User: The target is bacterial SsrA-binding protein.

Target sequence: MGVKIIATNKKAYHDYFIDDTFEAGIVLTGTEVKSIRLGKVNLKESFCRIKDGEVFINNMNISPYDFGNRENHDPTRMRKLLLHHAEIDKLIRLTEQKGLALVPTKLYFKRNYIKLEIGIGRGKKLHDKRQTIKQKEADREMSKAMKQAYR

Starting nanobody sequence: EVQLVESGGGVVQPGRSLRLSCAASGFEFEFYSMHWVRQAPGKGLEWIGYINFFGSTYYNPSLKSLVTISRDDSTNTLYLQMNSLRAEDTAIYYCAKTGRIIPGSPIMAQLGYWGKGTLVTVSS

Advisor: All structures and binding changes described here are computed predictions, not experimental observations.

User: Numbering each chain sequentially, what do F31N and Y32T in the binder's CDR1 do?

Advisor: They are predicted to be very damaging, so the start remains the working design. Binder F31 originally rests against target L94, and binder Y32 against target D19. With smaller, polar replacements, the nanobody cannot be placed reliably. Lost aromatic packing is a plausible cause.

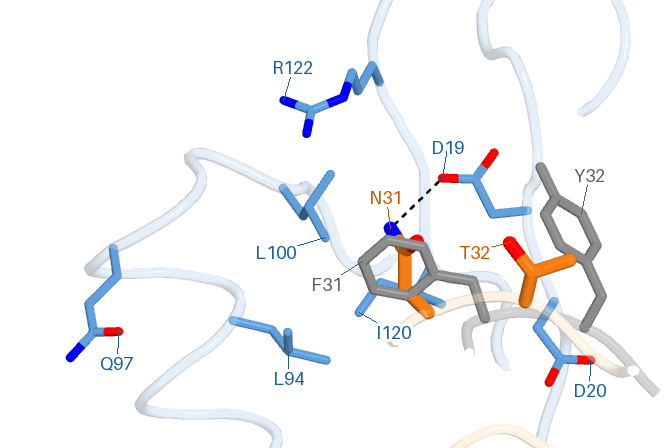
F31N and Y32T near target D19, D20 and L94, with old side chains gray, new ones orange and target residues blue. These views use one predicted model apiece and draw its polar contacts as dashes; the description keeps to bonds found in a majority of the models.

User: What about E28D in CDR1 with Y58D in CDR2?

Advisor: This pair scores above the start and becomes the working design. Neither position holds a steady target contact before or after. Elsewhere, binder F31 gains target R93 and binder F53 loses target L94, but these changes do not clearly explain the improvement.

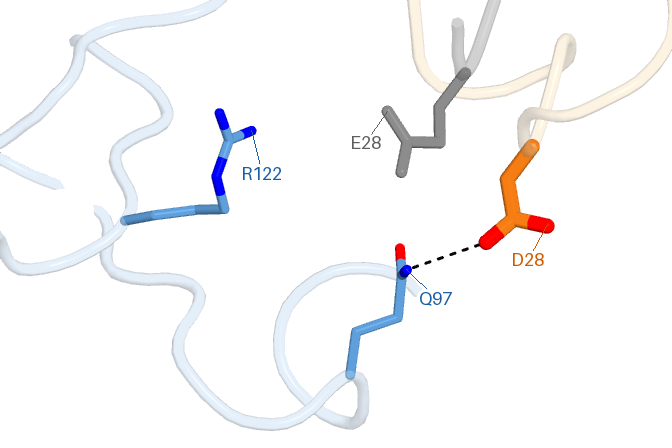
E28D with target Q97 and R122.

User: How do P103A and M108L in CDR3 fare?

Advisor: They are predicted to be advantageous, and both are kept. Alanine touches target Y13 as proline does, while binder position 108 has no lasting contact either way. The pose shifts, and binder Y32 loses its packing against target D19. Removing proline may let the loop settle differently, though neither mutation can be credited alone.

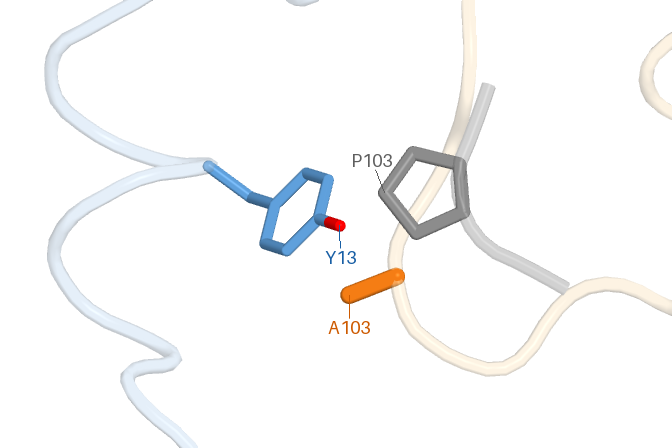
P103A beside target Y13.

User: What happens with E30F in CDR1?

Advisor: The predicted effect is strongly negative, and E30 stays. Both side chains lie against target K90, and the backbone hydrogen bond to it survives. However, glutamate forms a salt bridge with target R93, which phenylalanine can only lean on. Binder F31 also loses target K90. This basic stretch of helix appears to favor a negative partner.

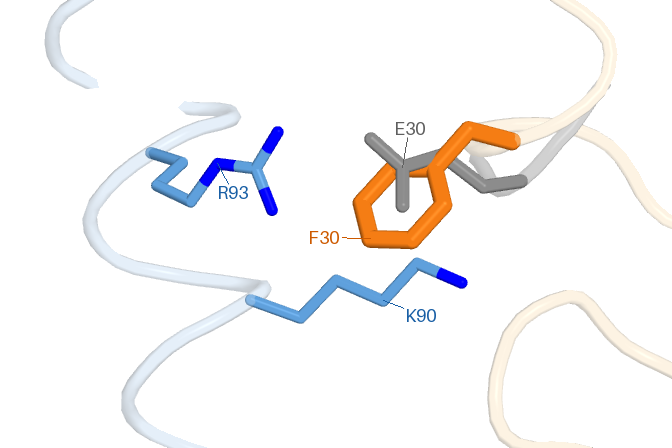
E30F with target K90 and R93.

User: And F53L in CDR2?

Advisor: It scores far above the working design and is carried forward. Phenylalanine contacts target F22, L91 and I120. Leucine sits against target F22 and K90, preserving the backbone hydrogen bond to K90, while binder E30 stops packing on that lysine. A smaller hydrophobic side chain may fit more comfortably between the target's strand and helix, despite its shorter reach.

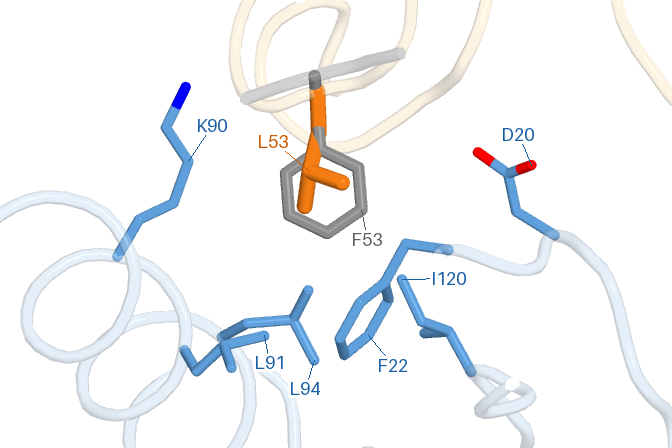
F53L among target F22, K90, L91 and I120.

User: What if a step combines E30R and F54Y?

Advisor: It is predicted to be highly damaging and is dropped. In the working design, binder E30 pairs with target R93, and CDR2's F54 nestles against target F22, E87, K90 and L91. The variant has no dependable pose, so charge repulsion from arginine and a poorly accommodated tyrosine hydroxyl are only possibilities.

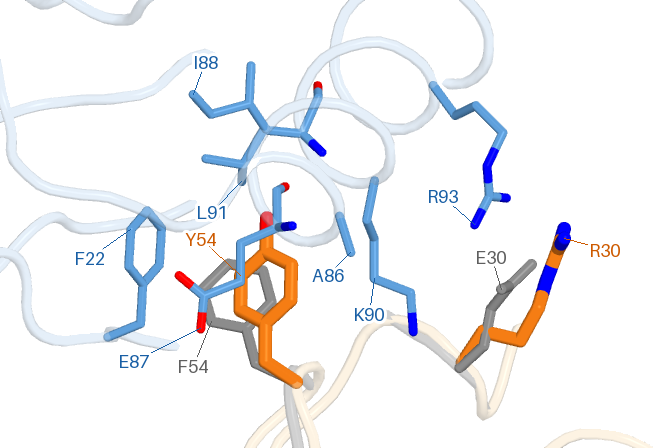
E30R and F54Y, overlaid on the earlier pose, near target F22, E87, K90 and R93.

User: How about I101Y with A103E in CDR3?

Advisor: The pair scores below the working design, so neither is kept. Binder I101 lies against target Y13, I18, D19 and D20. Tyrosine retains Y13 and I18, including the backbone hydrogen bond to I18, but trades the aspartates for target T21 and a hydrogen bond to target E117. Binder E103 adds target T8, and binder Y32 regains target D19. New contacts evidently need not mean a better fit.

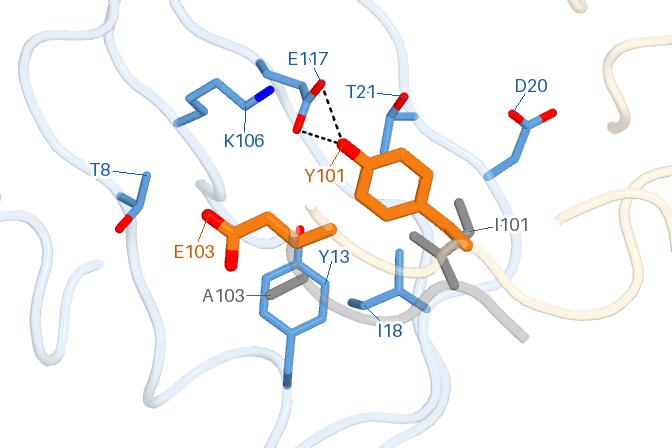
I101Y and A103E with target T8, Y13, I18, T21 and E117.

User: What do F54W and A103M do together?

Advisor: Their predicted effect is negative, leaving the working design unchanged. Tryptophan meets the same target residues as phenylalanine, and methionine reaches target K10 as well as Y13. The contacts do not explain the decline, though extra bulk at either site could contribute.

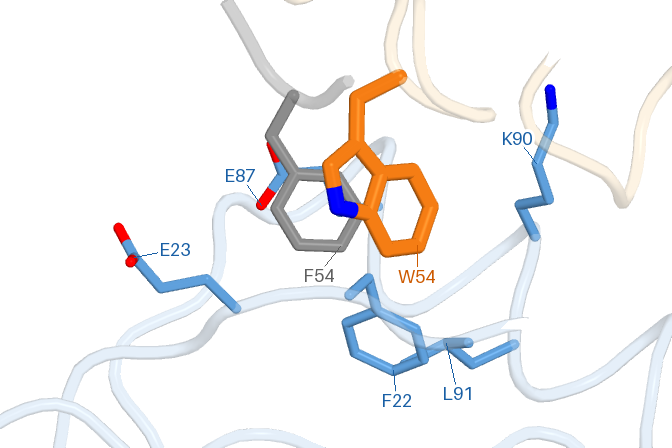
F54W among target F22, E87, K90 and L91.

User: And F54M alone?

Advisor: It scores far below the working design, and F54 stays. Methionine keeps target F22, E87 and L91 but loses K90. The pose shifts, and binder L53 picks up target I120. A flexible chain may be a poor substitute for a flat ring that supports the hydrocarbon portion of the target lysine.

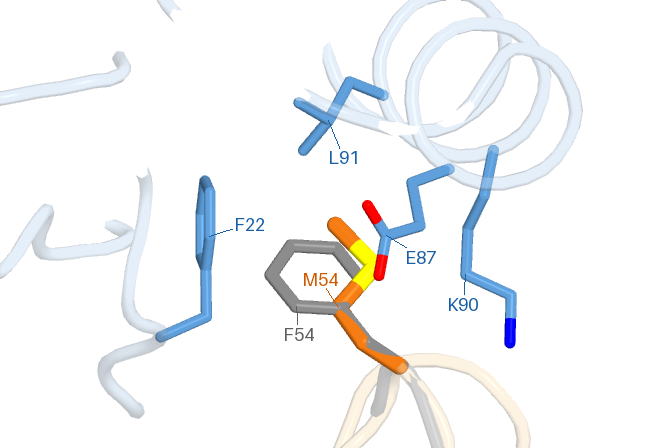
F54M near target F22, E87, K90 and L91, with the old binder overlaid on the new pose.

User: What does I101G do?

Advisor: It is predicted to be damaging and is not retained. Glycine only grazes target I18 and D19, losing isoleucine's packing and the backbone hydrogen bond to I18. The branched side chain probably both covers this surface and steadies CDR3 against the target strand.

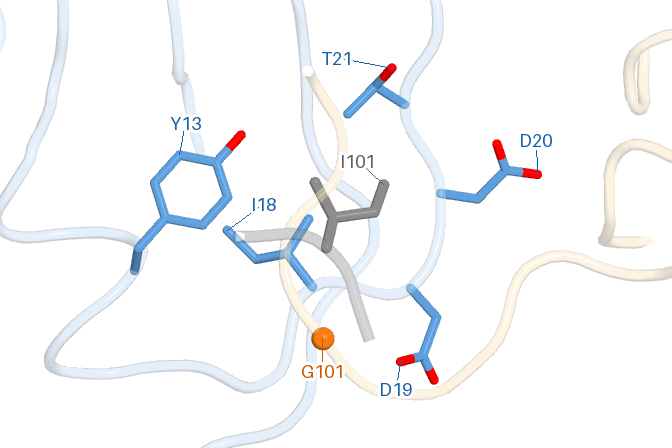
I101G with target Y13, I18, D19 and D20.

User: What about F54H together with R100F in CDR3?

Advisor: The predicted effect is strongly negative, and both are discarded. Beforehand, binder R100 lies against target F17, and binder F54 occupies the patch around target F22 and L91. Afterward, no trustworthy pose emerges. Histidine may be too polar for that patch, but this step cannot separate its effect from the loss of arginine.

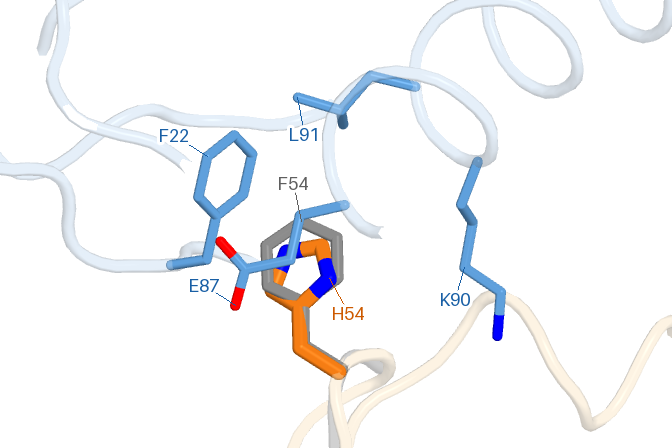
F54H, overlaid on the earlier pose, with target F22, E87, K90 and L91.

User: How does L53W fare?

Advisor: It scores far below the working design, which keeps leucine. Tryptophan preserves the contacts with target F22 and K90 and extends to L91, L94 and I120, while binder F31 loses target K90. Both aromatics tried at binder position 53 reach further than leucine yet fare worse, suggesting that bulk here disturbs the surrounding fit.

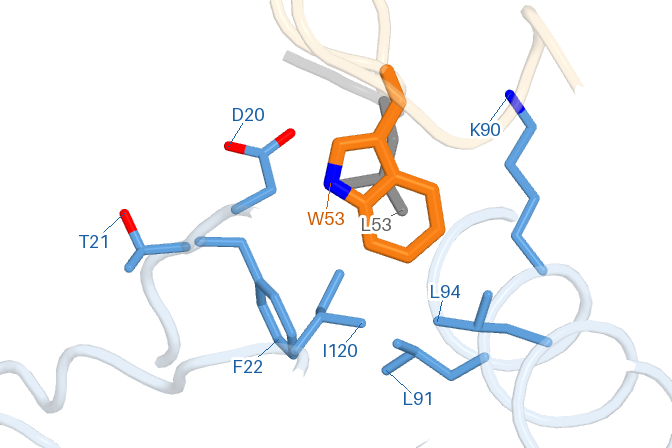
L53W among target F22, K90, L91, L94 and I120.

User: And D28Q with Y32F in CDR1?

Advisor: They are predicted to be tolerated, scoring about level with the working design, which stays as it is. Binder D28 by now forms a salt bridge with target K98, whereas glutamine hydrogen-bonds to target Q97. Binder Y32 only brushes target D19 and D20, while phenylalanine settles against D20. Binder F31 loses target K98. These exchanges may be minor or may offset one another.

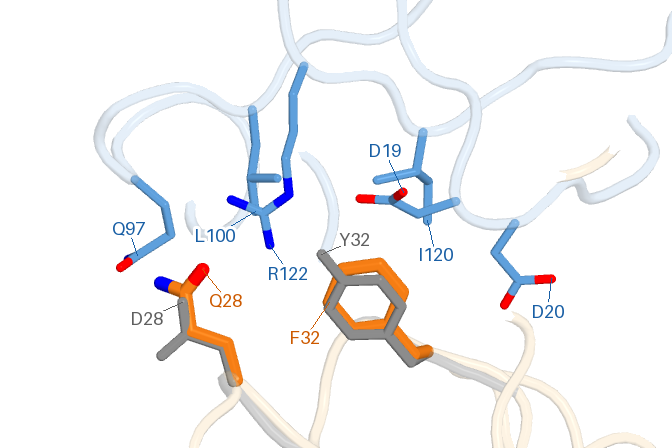
D28Q and Y32F near target D19, D20 and Q97, with the old binder overlaid on the new pose.

User: What comes of F31E with R100Y?

Advisor: This step is predicted to be very damaging and is not adopted. Binder F31 spreads across target K90, R93, L94 and K98. Glutamate keeps L94 and forms a salt bridge with K98, but gives up K90 and R93. Tyrosine, like the arginine it replaces, touches target F17. Reduced coverage of the helix is a reasonable explanation, although R100Y may contribute.

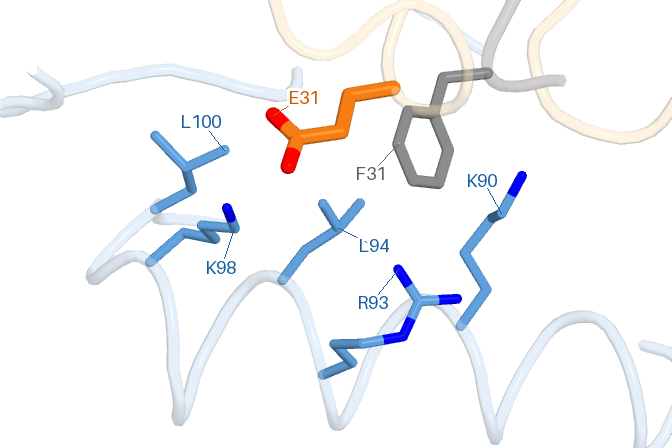
F31E with target K90, R93, L94 and K98.

User: What does F54L do?

Advisor: Its predicted effect is strongly negative, so phenylalanine remains. Leucine holds target F22, E87 and L91 but misses K90, and binder L53 also exchanges target K90 for I120. The resemblance to methionine suggests that hydrophobicity alone is insufficient here and that the ring's shape matters.

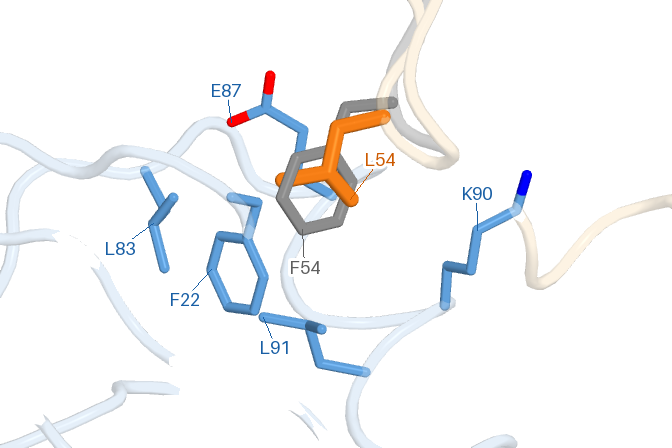
F54L near target F22, E87, K90 and L91, with the old binder overlaid on the new pose.

User: How about E30Q paired with I101Y?

Advisor: The pair scores far below the working design and is set aside. Glutamine keeps the backbone hydrogen bond to target K90 but loses the salt bridge to R93. Tyrosine again swaps target D19 and D20 for T21 and E117. The pose shifts, binder D28 and F31 both lose target K98, and F31 gains target Q97. This fits a need for negative charge at binder position 30 without isolating it.

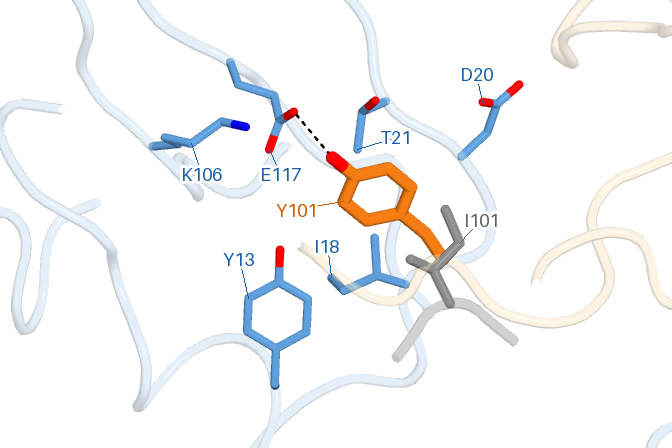
I101Y near target Y13, I18, T21 and E117, with the old binder overlaid on the new pose.

User: And F31M?

Advisor: It is predicted to be damaging, and F31 stays. Methionine retains target L94 and K98 and reaches L100, but leaves K90 and R93. Binder L53 also trades target K90 for I120. The broad ring seems better suited to spanning this helix face.

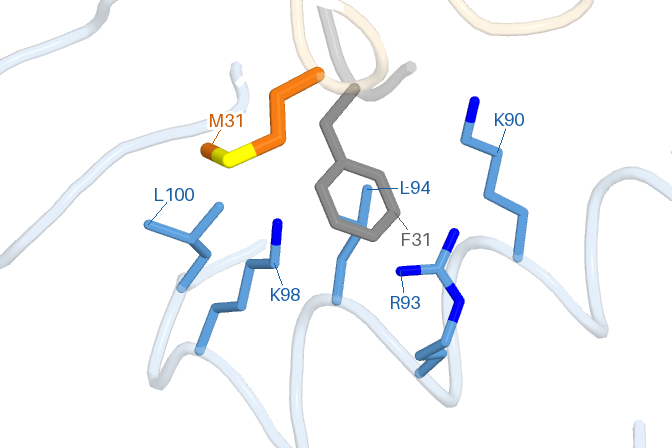
F31M with target K90, R93, L94, K98 and L100.

User: Which design is best overall, and what does this target want from a binder?

Advisor: The best carries E28D, F53L, Y58D, P103A and M108L. It scores far above the start, and its interface is predicted with confidence.

Final sequence: EVQLVESGGGVVQPGRSLRLSCAASGFDFEFYSMHWVRQAPGKGLEWIGYINLFGSTDYNPSLKSLVTISRDDSTNTLYLQMNSLRAEDTAIYYCAKTGRIIAGSPILAQLGYWGKGTLVTVSS

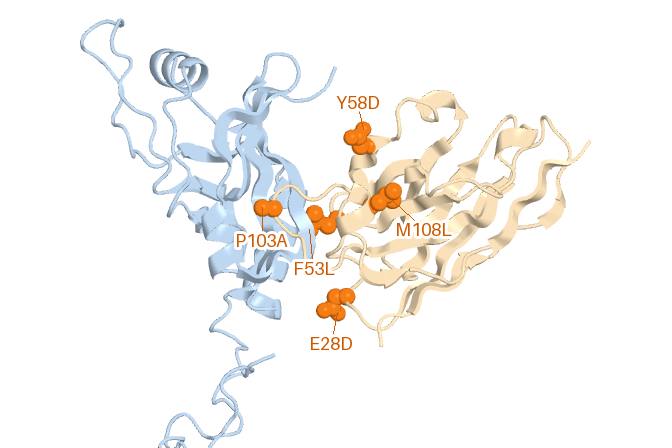
The final complex, with the target pale blue, the binder pale orange and side chains that differ from the start as orange spheres.

Along the target's basic helix, the predictions favor an acidic binder residue at 30 to pair with target R93, and phenylalanine at 31 to cover the surface around target L94. Binder D28 and framework D73 add salt bridges to target K98 and K90, respectively, though D28 appears replaceable. Beside target F22, they favor a compact leucine at binder position 53 and phenylalanine at 54.

Along the target strand, the favored arrangement has isoleucine at binder position 101, with its backbone bonded to target I18. Binder S33 and T98 hydrogen-bond to target D20 and the D19 backbone, while binder R100 and A103 rest on target F17 and Y13. No step isolates these supporting positions.

The predictions argue against losing the binder's charge at 30, replacing its rings at 31 or 54, putting bulky aromatics at 53, or removing the side chain at 101. They favor matching shape and charge over simply touching more of the target.